Substitutions in an antibody Fv designed against ZapA

The target is the bacterial cell division protein ZapA.

Target sequence: MNSSHRVKVLGREVHVRSTASPEQVREVEACVNETIVELQESMKAADPQLIAILALLNLAESYLLQSRENSRLERLVQERVSRLISRIDATRKHT

Starting Fv, with heavy chain (HC) and light chain (LC) each numbered sequentially: VH: EVQLVESGPALVKPTQTLTLTCSFSGFSLRGPAGKVSWIRQPPGKALEWLALISIPENSNYITYSSSLKTRLTISKDTSKSQVVLTMTNMDPVDTATYYCARTFGLIGFGFITVTLWGRGTLVTVSS VL: QPVLTQPPSASGTPGQRVTISCSGSSSNIGSTTVSWYQQVPGTAPKLLIYGDNNRPSGVPDRFSGSKSATSASLAISGLQSEDEADYYCAAPDLFGSTQLVFGGGTKLTVL

Predicted structure:
Amino acid sequence: MNSSHRVKVLGREVHVRSTASPEQVREVEACVNETIVELQESMKAADPQLIAILALLNLAESYLLQSRENSRLERLVQERVSRLISRIDATRKHT
Amino acid sequence: EVQLVESGPALVKPTQTLTLTCSFSGFSLRGPAGKVSWIRQPPGKALEWLALISIPENSNYITYSSSLKTRLTISKDTSKSQVVLTMTNMDPVDTATYYCARTFGLIGFGFITVTLWGRGTLVTVSS
Amino acid sequence: QPVLTQPPSASGTPGQRVTISCSGSSSNIGSTTVSWYQQVPGTAPKLLIYGDNNRPSGVPDRFSGSKSATSASLAISGLQSEDEADYYCAAPDLFGSTQLVFGGGTKLTVL
């Protein structure tokens, strides 16, 4: 189901149509707004455009770091599964 | 408001291991961007960055000063709002004020800024 | 020894303009962004400039930063007696693992 959701960021309201649940939309909104608040407090910058750019860069870097870690974990799991399969195959050949 | 308070021994003997704790507060430090650095300053000398750790539980980014990497371990306990620095094999040249500090970092983009400093704690290494 | 090079001291009289240089390399200042910190003796440092030339709220506009090639500069116009402090530049260094490197510091004296 497509439904309309209201998202508020930097004092702007945006209406988004999505099949996502209201809980998923609120989670995205919270993540964005928490990042912005942290930047406003730590950098104390008055320019909303600079804050938005830094927030975008920070979230993009967090995503890419998490994506690389997921790929690394997938490789480690695949390597371990392959070793286990090799040990099982060796055992079955001696049966 | 974010606050950072360093704690640990004021006096350490040579060869001992130093353990420093940074207690922090403030919900913004726990957000997706939250990072903490340790930085030291020998008396009358320059600042030296030691290590950085990401604070969110789902992030495991850590980086160390290359010259001190073999002596340093940084860790976090988000349930206690703490970051811990361990430095092994202390020597009198390691006498310094040690700061924990809120850090904003876009590490892959070469943007690292220390945005809030703790008060610092003086650690003297002496026989 | 500090990776970034600053003059050990600088001086000026009230109302003057003073600049503090910070010299680095292609792996740090030349490829990354510079921040500047002010440290009043006996206190912790505080952020003065980030992202080469941005001031946080509460930092007077008489402080400005600039960067060219592998060097950065902090300028203080309208020098005041409370500006007497130590000033440090810092930048990420991308050689090997990324780490933050500092200049040796500049003691500014207001005459």
């Amino acid at each position: 189901m497509n439904s309309s959701h209201r998202v508020k960021v930097l004092g702007r309201e945006v209406h988004v149509r999505s099949t996502a649940s209201p809980e998923q939309v609120r989670e995205v909104e919270a993540c964005v707004n928490e990042t912005i608040v942290e930047l406003q407090e730590s950098m104390k910058a008055a320019d909303p455009q600079l804050i938005a750019i830094l927030a975008l860069l920070n979230l993009a870097e967090s995503y890419l770091l998490q994506s690389r870690e997921n790929s690394r974990l997938e490789r480690l799991v695949q390597e371990r599964v392959s070793r286990l399969i090799s040990r099982i195959d060796a055992t079955r050949k001696h049966t | 408001e974010v606050q950072l308070v360093e704690s640990g021994p004021a006096l350490v003997k040579p060869t001992q291991t130093l353990t420093l704790t940074c207690s922090f507060s403030g919900f913004s430090l726990r957000g997706p961007a939250g990072k903490v650095s340790w930085i030291r300053q020998p008396p009358g000398k320059a600042l030296e960055w030691l290590a950085l750790i990401s604070i969110p539980e789902n992030s495991n980014y850590i980086t160390y000063s290359s010259s001190l990497k073999t002596r340093l371990t940084i860790s976090k306990d988000t349930s206690k709002s703490q970051v811990v620095l361990t430095m092994t094999n202390m020597d009198p040249v390691d006498t310094a004020t040690y700061y924990c500090a809120r850090t904003f970092g876009l590490i892959g983009f070469g943007f690292i800024t220390v945005t809030l400093w703790g008060r610092g704690t003086l650690v003297t290494v002496s026989s | 020894q500090p990776v970034l090079t600053q003059p050990p001291s600088a001086s000026g009289t009230p109302g003057q303009r003073v600049t503090i240089s910070c010299s680095g390399s292609s792996s740090n200042i030349g490829s990354t962004t510079v921040s500047w910190y002010q440290q009043v003796p006996g206190t912790a440092p505080k952020l003065l400039i980030y992202g080469d030339n941005n001031r946080p709220s509460g930092v007077p506009d008489r402080f400005s930063g600039s960067k060219s090639a592998t060097s950065a500069s902090l300028a203080i116009s309208g020098l005041q007696s409370e500006d007497e402090a130590d000033y440090y530049c810092a930048a990420p260094d991308l050689f090997g693992s990324t780490q933050l490197v500092f200049g040796g510091g500049t003691k500014l004296t207001v005459l």

All structures and effects on binding described here are computed predictions, and none has been measured in a laboratory.

1. The substitutions HC S28R in CDR-H1 and HC G108L in CDR-H3 are favored by the calculation over the starting design, and both are kept. The starting Fv cannot be placed reliably on ZapA, so there are no earlier contacts to compare. HC Leu108 now lies against target Glu61 and Leu65 and hydrogen bonds to Glu61 through its backbone, while HC Arg28 just grazes target Glu38. Added nonpolar surface and a positive charge near an acidic helix could both help.

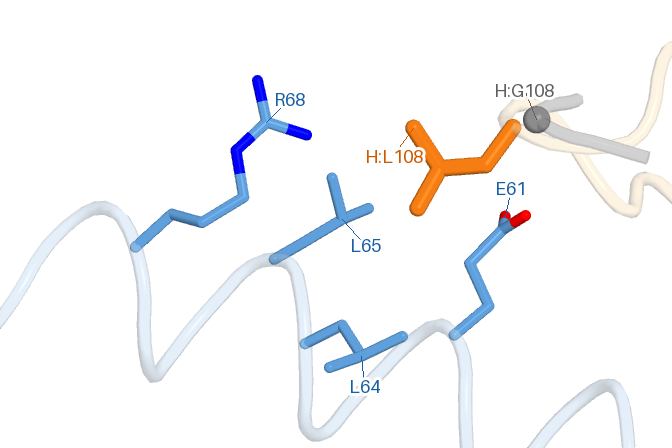
HC G108L with target Glu61, Leu64, Leu65 and Arg68, showing the old side chain in gray, the new one in orange and the target residues in blue. Here and below, any dashes link polar atoms that lie close in one sampled model; the text counts only contacts that most of the models share.

2. HC G34A, HC N58I and LC P56Q together are favored and carried forward. In CDR-L2, LC Pro56 rests on target Lys44, whereas the glutamine hydrogen bonds to the backbone of target Ser42; LC Ser57 loses its bond to the Lys44 backbone. HC Ala34 (CDR-H1) and Ile58 (CDR-H2) only brush the target. Meanwhile HC Arg28 settles against target Glu34 and Glu38, bonding to the latter through its backbone, so part of the benefit may be indirect.

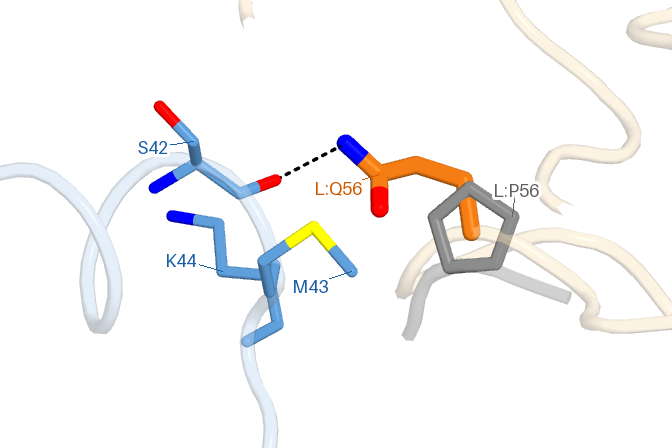
LC P56Q with target Ser42, Met43 and Lys44, the earlier binder superimposed on the new pose.

3. The calculation disfavors HC T113V, in CDR-H3, and it is dropped. Neither side chain makes a lasting contact with ZapA, yet the backbone bond from HC Arg28 to target Glu38 disappears. The threonine hydroxyl might support the loop's shape, but the local contacts offer no explanation.

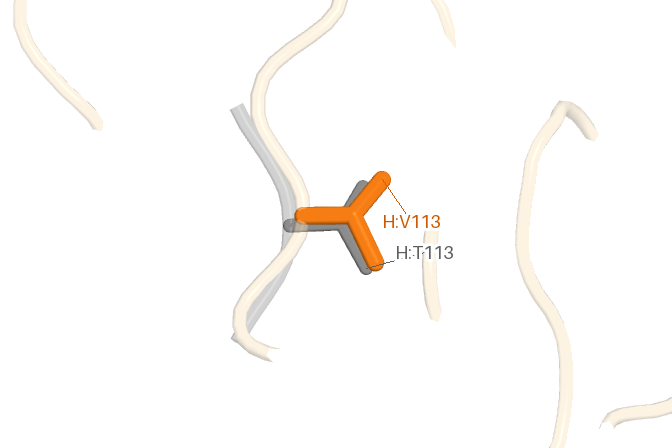
HC T113V, with no target residue near enough to draw.

4. A variant with HC K35H, N60R and G105P is favored and becomes the best design so far. In CDR-H2, HC Asn60 hydrogen bonds to target Gln66, while the longer arginine reaches Asn70 instead. HC His35 (CDR-H1) gives up a faint contact with target Asn58, and HC Pro105 (CDR-H3) stays as peripheral as the glycine. HC Phe104 gains contact with target Asn58, though HC Arg102 loses its salt bridge to Glu38. Proline may stiffen the loop usefully, but its contribution is not isolated.

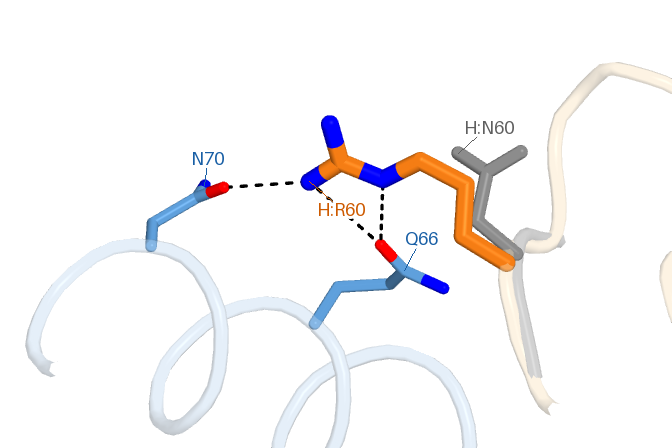
HC N60R with target Gln66 and Asn70.

5. Combining HC L29K, F104L and L108F is strongly disfavored, and none is kept. HC Lys29 loses the backbone bond that leucine makes to target Glu34. At HC 104, leucine keeps target Leu39 but trades Asn58 for Met43. HC Phe108 spreads onto target Leu64, Leu65 and Arg68, and HC Arg102 gains salt bridges to target Glu38 and Glu41. Extra contacts evidently need not improve a design; the losses at Glu34 and Asn58 may matter more.

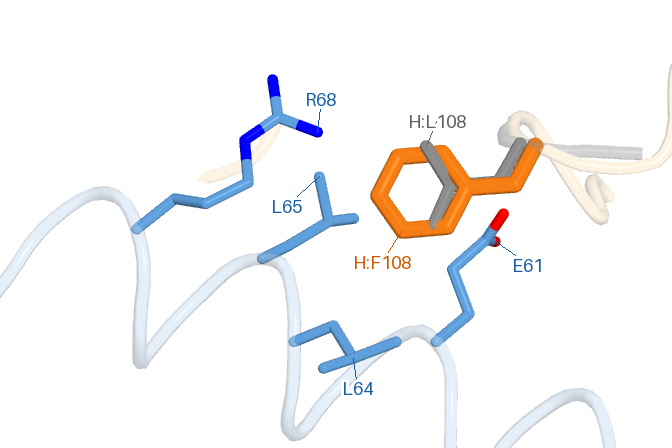
HC L108F with target Glu61, Leu64, Leu65 and Arg68.

6. HC R28Y, R30E and R102S are heavily disfavored by the calculation and discarded. In the best design so far, HC Arg28 forms a salt bridge with target Glu41, HC Arg30 forms one with Glu34, and HC Arg102 leans on target Ser42. The variant has no reliable placement at all. Removing these positive charges and putting a glutamate beside target Glu34 plausibly spoils the match with this acidic helix.

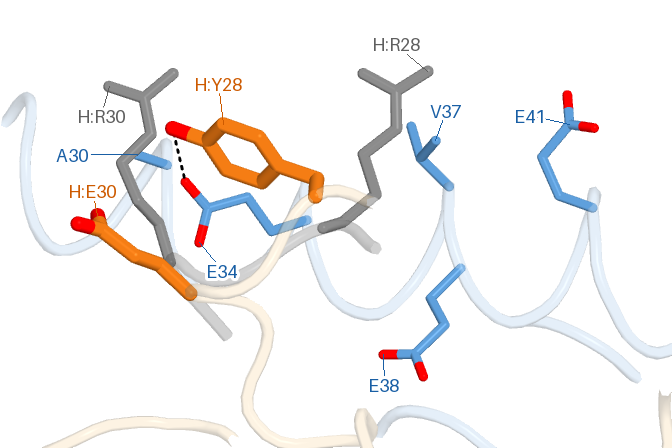
HC R28Y and R30E with target Ala30, Glu34, Val37, Glu38 and Glu41.

7. With HC A34K, HC L106P and LC Y50V, the design is strongly disfavored, so all are set aside. HC Lys34 gains a salt bridge to target Glu38, but in CDR-H3 the proline meets target Glu61 instead of Leu57 and Asn58, which HC Leu106 covers. Framework position LC 50 still touches target Met43. The binder shifts, and HC Arg28 leaves target Val37 and Glu38 while pairing with Glu34. The new charge pairs apparently cannot offset the disturbed fit.

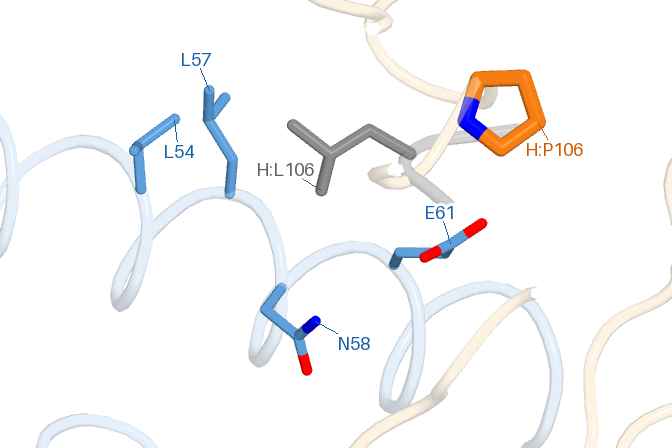
HC L106P with target Leu54, Leu57, Asn58 and Glu61.

8. The pair HC A33L and R102N is disfavored by a wide margin and is not kept. HC Ala33 sits against target Glu38, and leucine extends to Thr35, Leu39 and Asn58 as well, while HC Phe104 loses Asn58. HC Asn102 lacks the arginine's contact with target Ser42. The leucine may crowd CDR-H3, although losing the arginine could equally be responsible.

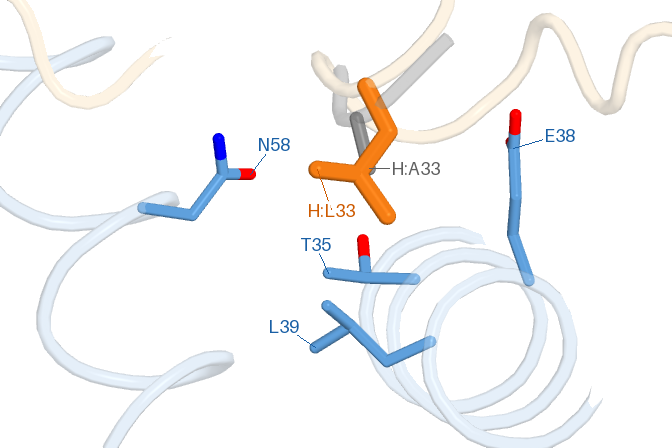
HC A33L with target Thr35, Glu38, Leu39 and Asn58.

9. The calculation is essentially indifferent to LC N54Y in CDR-L2, so asparagine stays. Asparagine has no persistent partner, whereas tyrosine reaches target Leu50. An aromatic ring suits a leucine chemically, but this contact appears to add little.

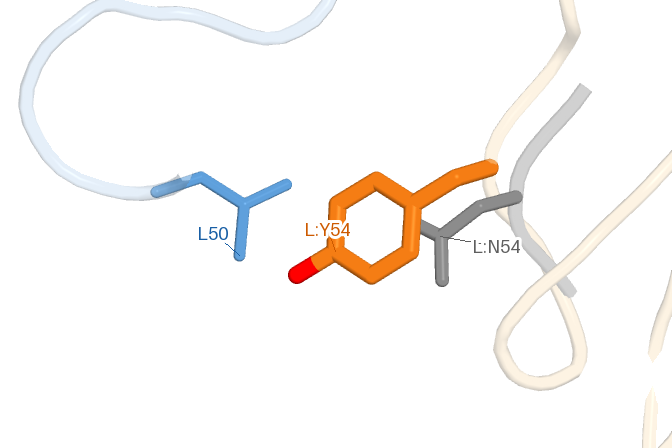
LC N54Y with target Leu50.

10. HC R28S, P32T and A33N, all in CDR-H1, are strongly disfavored and left behind. Serine loses the arginine's salt bridge to target Glu41 and its contact with Val37. HC Thr32 and Asn33 keep their predecessors' contacts and add hydrogen bonds to target Thr35 and Asn58. However, HC Leu29 no longer bonds to target Glu34, and HC Arg102 leaves Ser42. Polar groups must shed water to form such bonds, which may be why the gains fail to compensate.

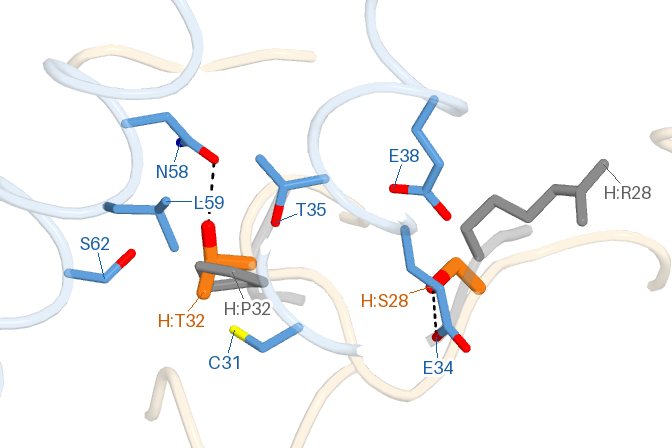
HC P32T and R28S with target residues including Glu34, Thr35, Glu38, Asn58, Leu59 and Ser62.

11. The calculation strongly disfavors HC F27Y, A33S and R60Y, leaving the best design so far unchanged. HC position 27, in CDR-H1, only skims the target with either ring. HC Ser33 replaces alanine's simple contact with target Glu38 by hydrogen bonds to Glu38 and Asn58. HC Tyr60 loses the arginine's bond to target Asn70 and scarcely reaches Gln66. The cost could lie in the lost bond and charge, or in a hydroxyl at a snug site.

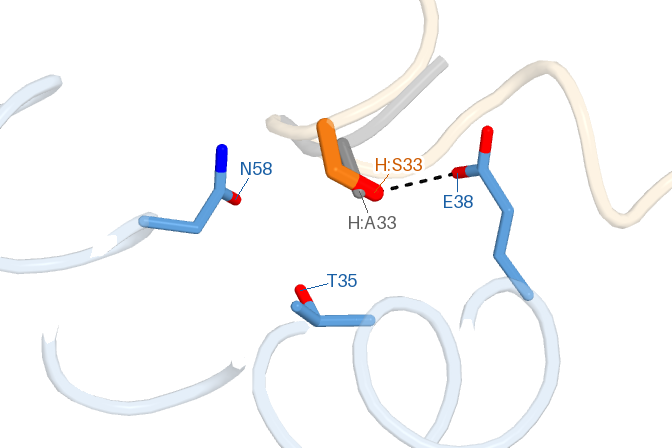
HC A33S with target Thr35, Glu38 and Asn58.

12. On its own, LC Y50S is disfavored, and tyrosine is retained. The ring lies against target Met43; serine instead hydrogen bonds to the backbone of target Ser42, and HC Arg102 loses its contact with that residue. This suggests that covering the nonpolar methionine is worth more than the new polar bond.

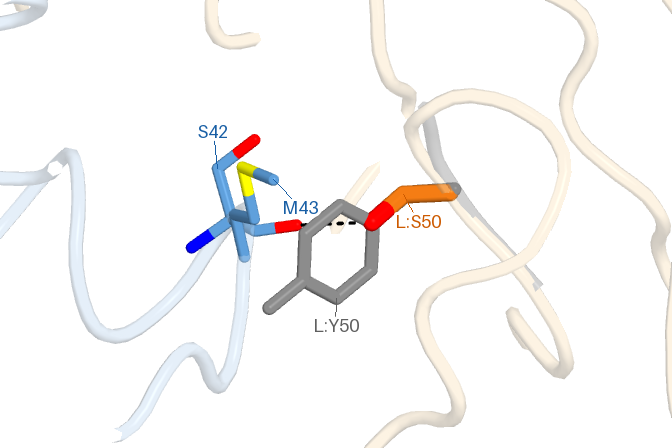
LC Y50S with target Ser42 and Met43, the earlier binder superimposed on the new pose.

13. A variant carrying HC R28S, HC A33G and LC Q56P is disfavored and dropped. HC Ser28 keeps only target Glu34, giving up Val37, Glu38 and the Glu41 salt bridge. Without a methyl group, HC Gly33 hardly meets target Glu38. LC Pro56 returns to target Lys44 and cannot donate a hydrogen bond to Ser42. HC Arg102 regains its salt bridge to target Glu38, seemingly too little to balance these losses.

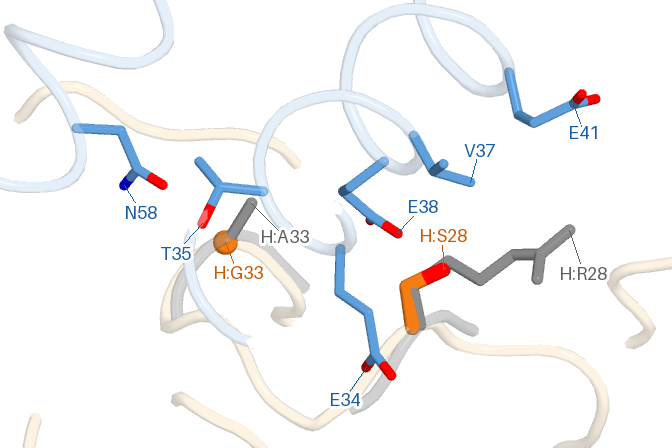
HC R28S and A33G with target Glu34, Thr35, Val37, Glu38, Glu41 and Asn58.

14. HC P56S, in CDR-H2, is favored by the calculation and joins the best design so far. Neither residue contacts ZapA consistently, but HC Arg102 gains a hydrogen bond to target Ser42 and HC Phe104 now reaches target Leu54. The effect is presumably indirect: releasing proline's backbone constraint may let neighboring loops settle more closely.

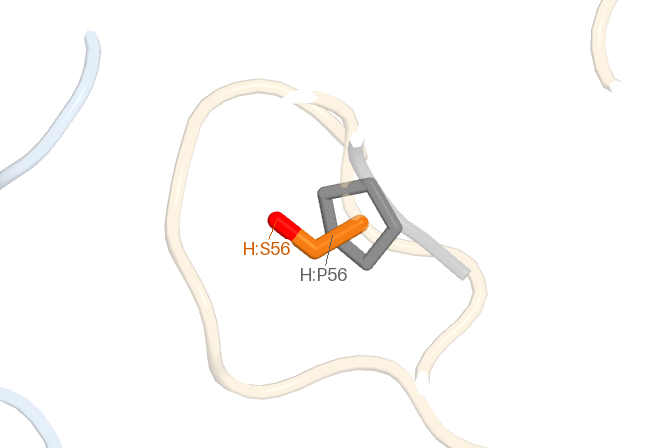
HC P56S, with no target residue near enough to draw.

15. HC V36I, LC T32G and LC F95S are neither clearly favored nor disfavored, and are not adopted. These positions, in CDR-H1, CDR-L1 and CDR-L3 respectively, have no stable target contact before or after. HC Phe104 loses target Leu54, which suggests that this contact is not decisive by itself.

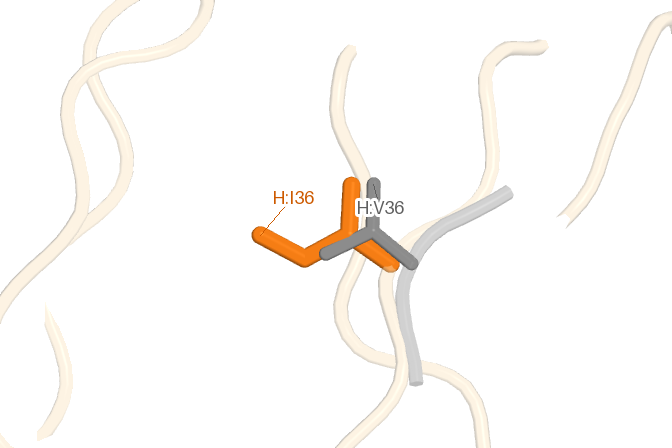
HC V36I, with no target residue close enough to show.

16. Together, HC G31A and F111D are strongly disfavored, and both are discarded. In CDR-H3, HC Phe111 covers target Met43, while aspartate, a poor partner for methionine, makes no lasting contact. HC Ala31 presses closer than glycine to target Glu34 and Thr35, but HC Leu29 and Arg30 lose a backbone bond and a salt bridge, respectively, to Glu34, and HC Ala33 leaves Glu38. Either substitution could outweigh the gains of HC Arg60 at target Gln66 and HC Leu108 at target Leu65.

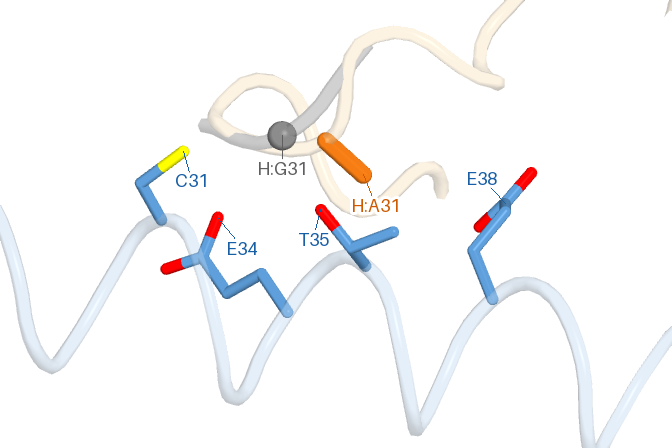
HC G31A with target Cys31, Glu34, Thr35 and Glu38.

17. HC E57D, HC T113V and LC P92A come out about level in the calculation and are not taken up. HC 57 (CDR-H2) and LC 92 (CDR-L3) stay off the interface, and HC 113 loses only a glancing contact with target Met43. T113V alone is disfavored in variant 3, so its effect may depend on the surrounding sequence; the contacts do not show why.

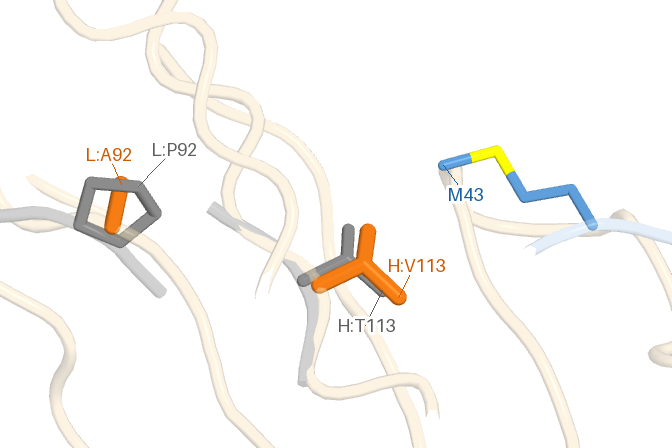
HC T113V and LC P92A with target Met43.

The best design overall is variant 14, which carries HC S28R, G34A, K35H, P56S, N58I, N60R, G105P and G108L, plus LC P56Q. The calculation strongly favors it over the start, although confidence in its predicted interface is only moderate.

Final sequence: VH: EVQLVESGPALVKPTQTLTLTCSFSGFRLRGPAAHVSWIRQPPGKALEWLALISISEISRYITYSSSLKTRLTISKDTSKSQVVLTMTNMDPVDTATYYCARTFPLILFGFITVTLWGRGTLVTVSS VL: QPVLTQPPSASGTPGQRVTISCSGSSSNIGSTTVSWYQQVPGTAPKLLIYGDNNRQSGVPDRFSGSKSATSASLAISGLQSEDEADYYCAAPDLFGSTQLVFGGGTKLTVL

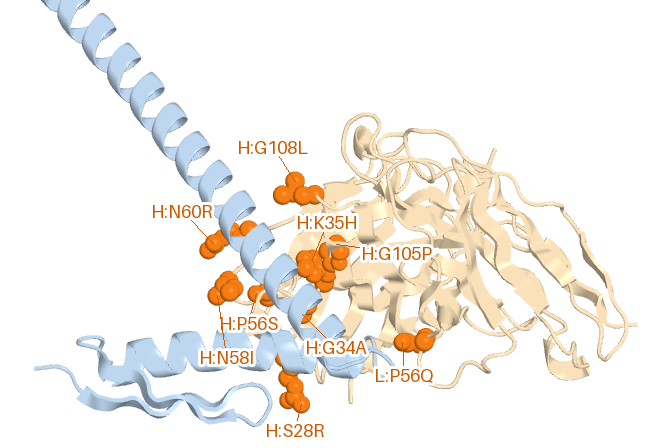
The whole final complex, with ZapA in pale blue, the binder in pale orange and side chains that differ from the start as orange spheres.

Against ZapA, the predictions favor a positively charged CDR-H1 facing the acidic helix. HC Arg28 and Arg30 pair with target Glu41 and Glu34, while the backbone of HC 28 to 30 hydrogen bonds to Glu34 and Glu38. Compact residues follow at HC Gly31, Pro32 and Ala33, with the proline against target Leu59 and Ser62.

They also favor a largely hydrophobic CDR-H3. HC Phe104 lies among target Leu39, Met43, Leu54 and Asn58, HC Leu106 and Phe109 cover target Leu57, and the backbone of HC Ile107 and Leu108 bonds to target Glu61. Aromatic rings at HC 111 and LC 50 meet target Met43, and HC Tyr61 meets target Leu65. Hydrogen bond donors at HC Arg102 and LC Gln56 engage target Ser42.

Single substitutions support tyrosine over serine at LC 50, and serine over proline at HC 56. The other preferences are inferred from contacts and combined substitutions, so they are less certain. On that evidence, the predictions argue against removing the CDR-H1 arginines, enlarging HC 31 or 33, and placing proline at HC 106 or an acid at HC 111. Added contacts tend to be disfavored when they come at the expense of the CDR-H1 bonds or the hydrophobic cover.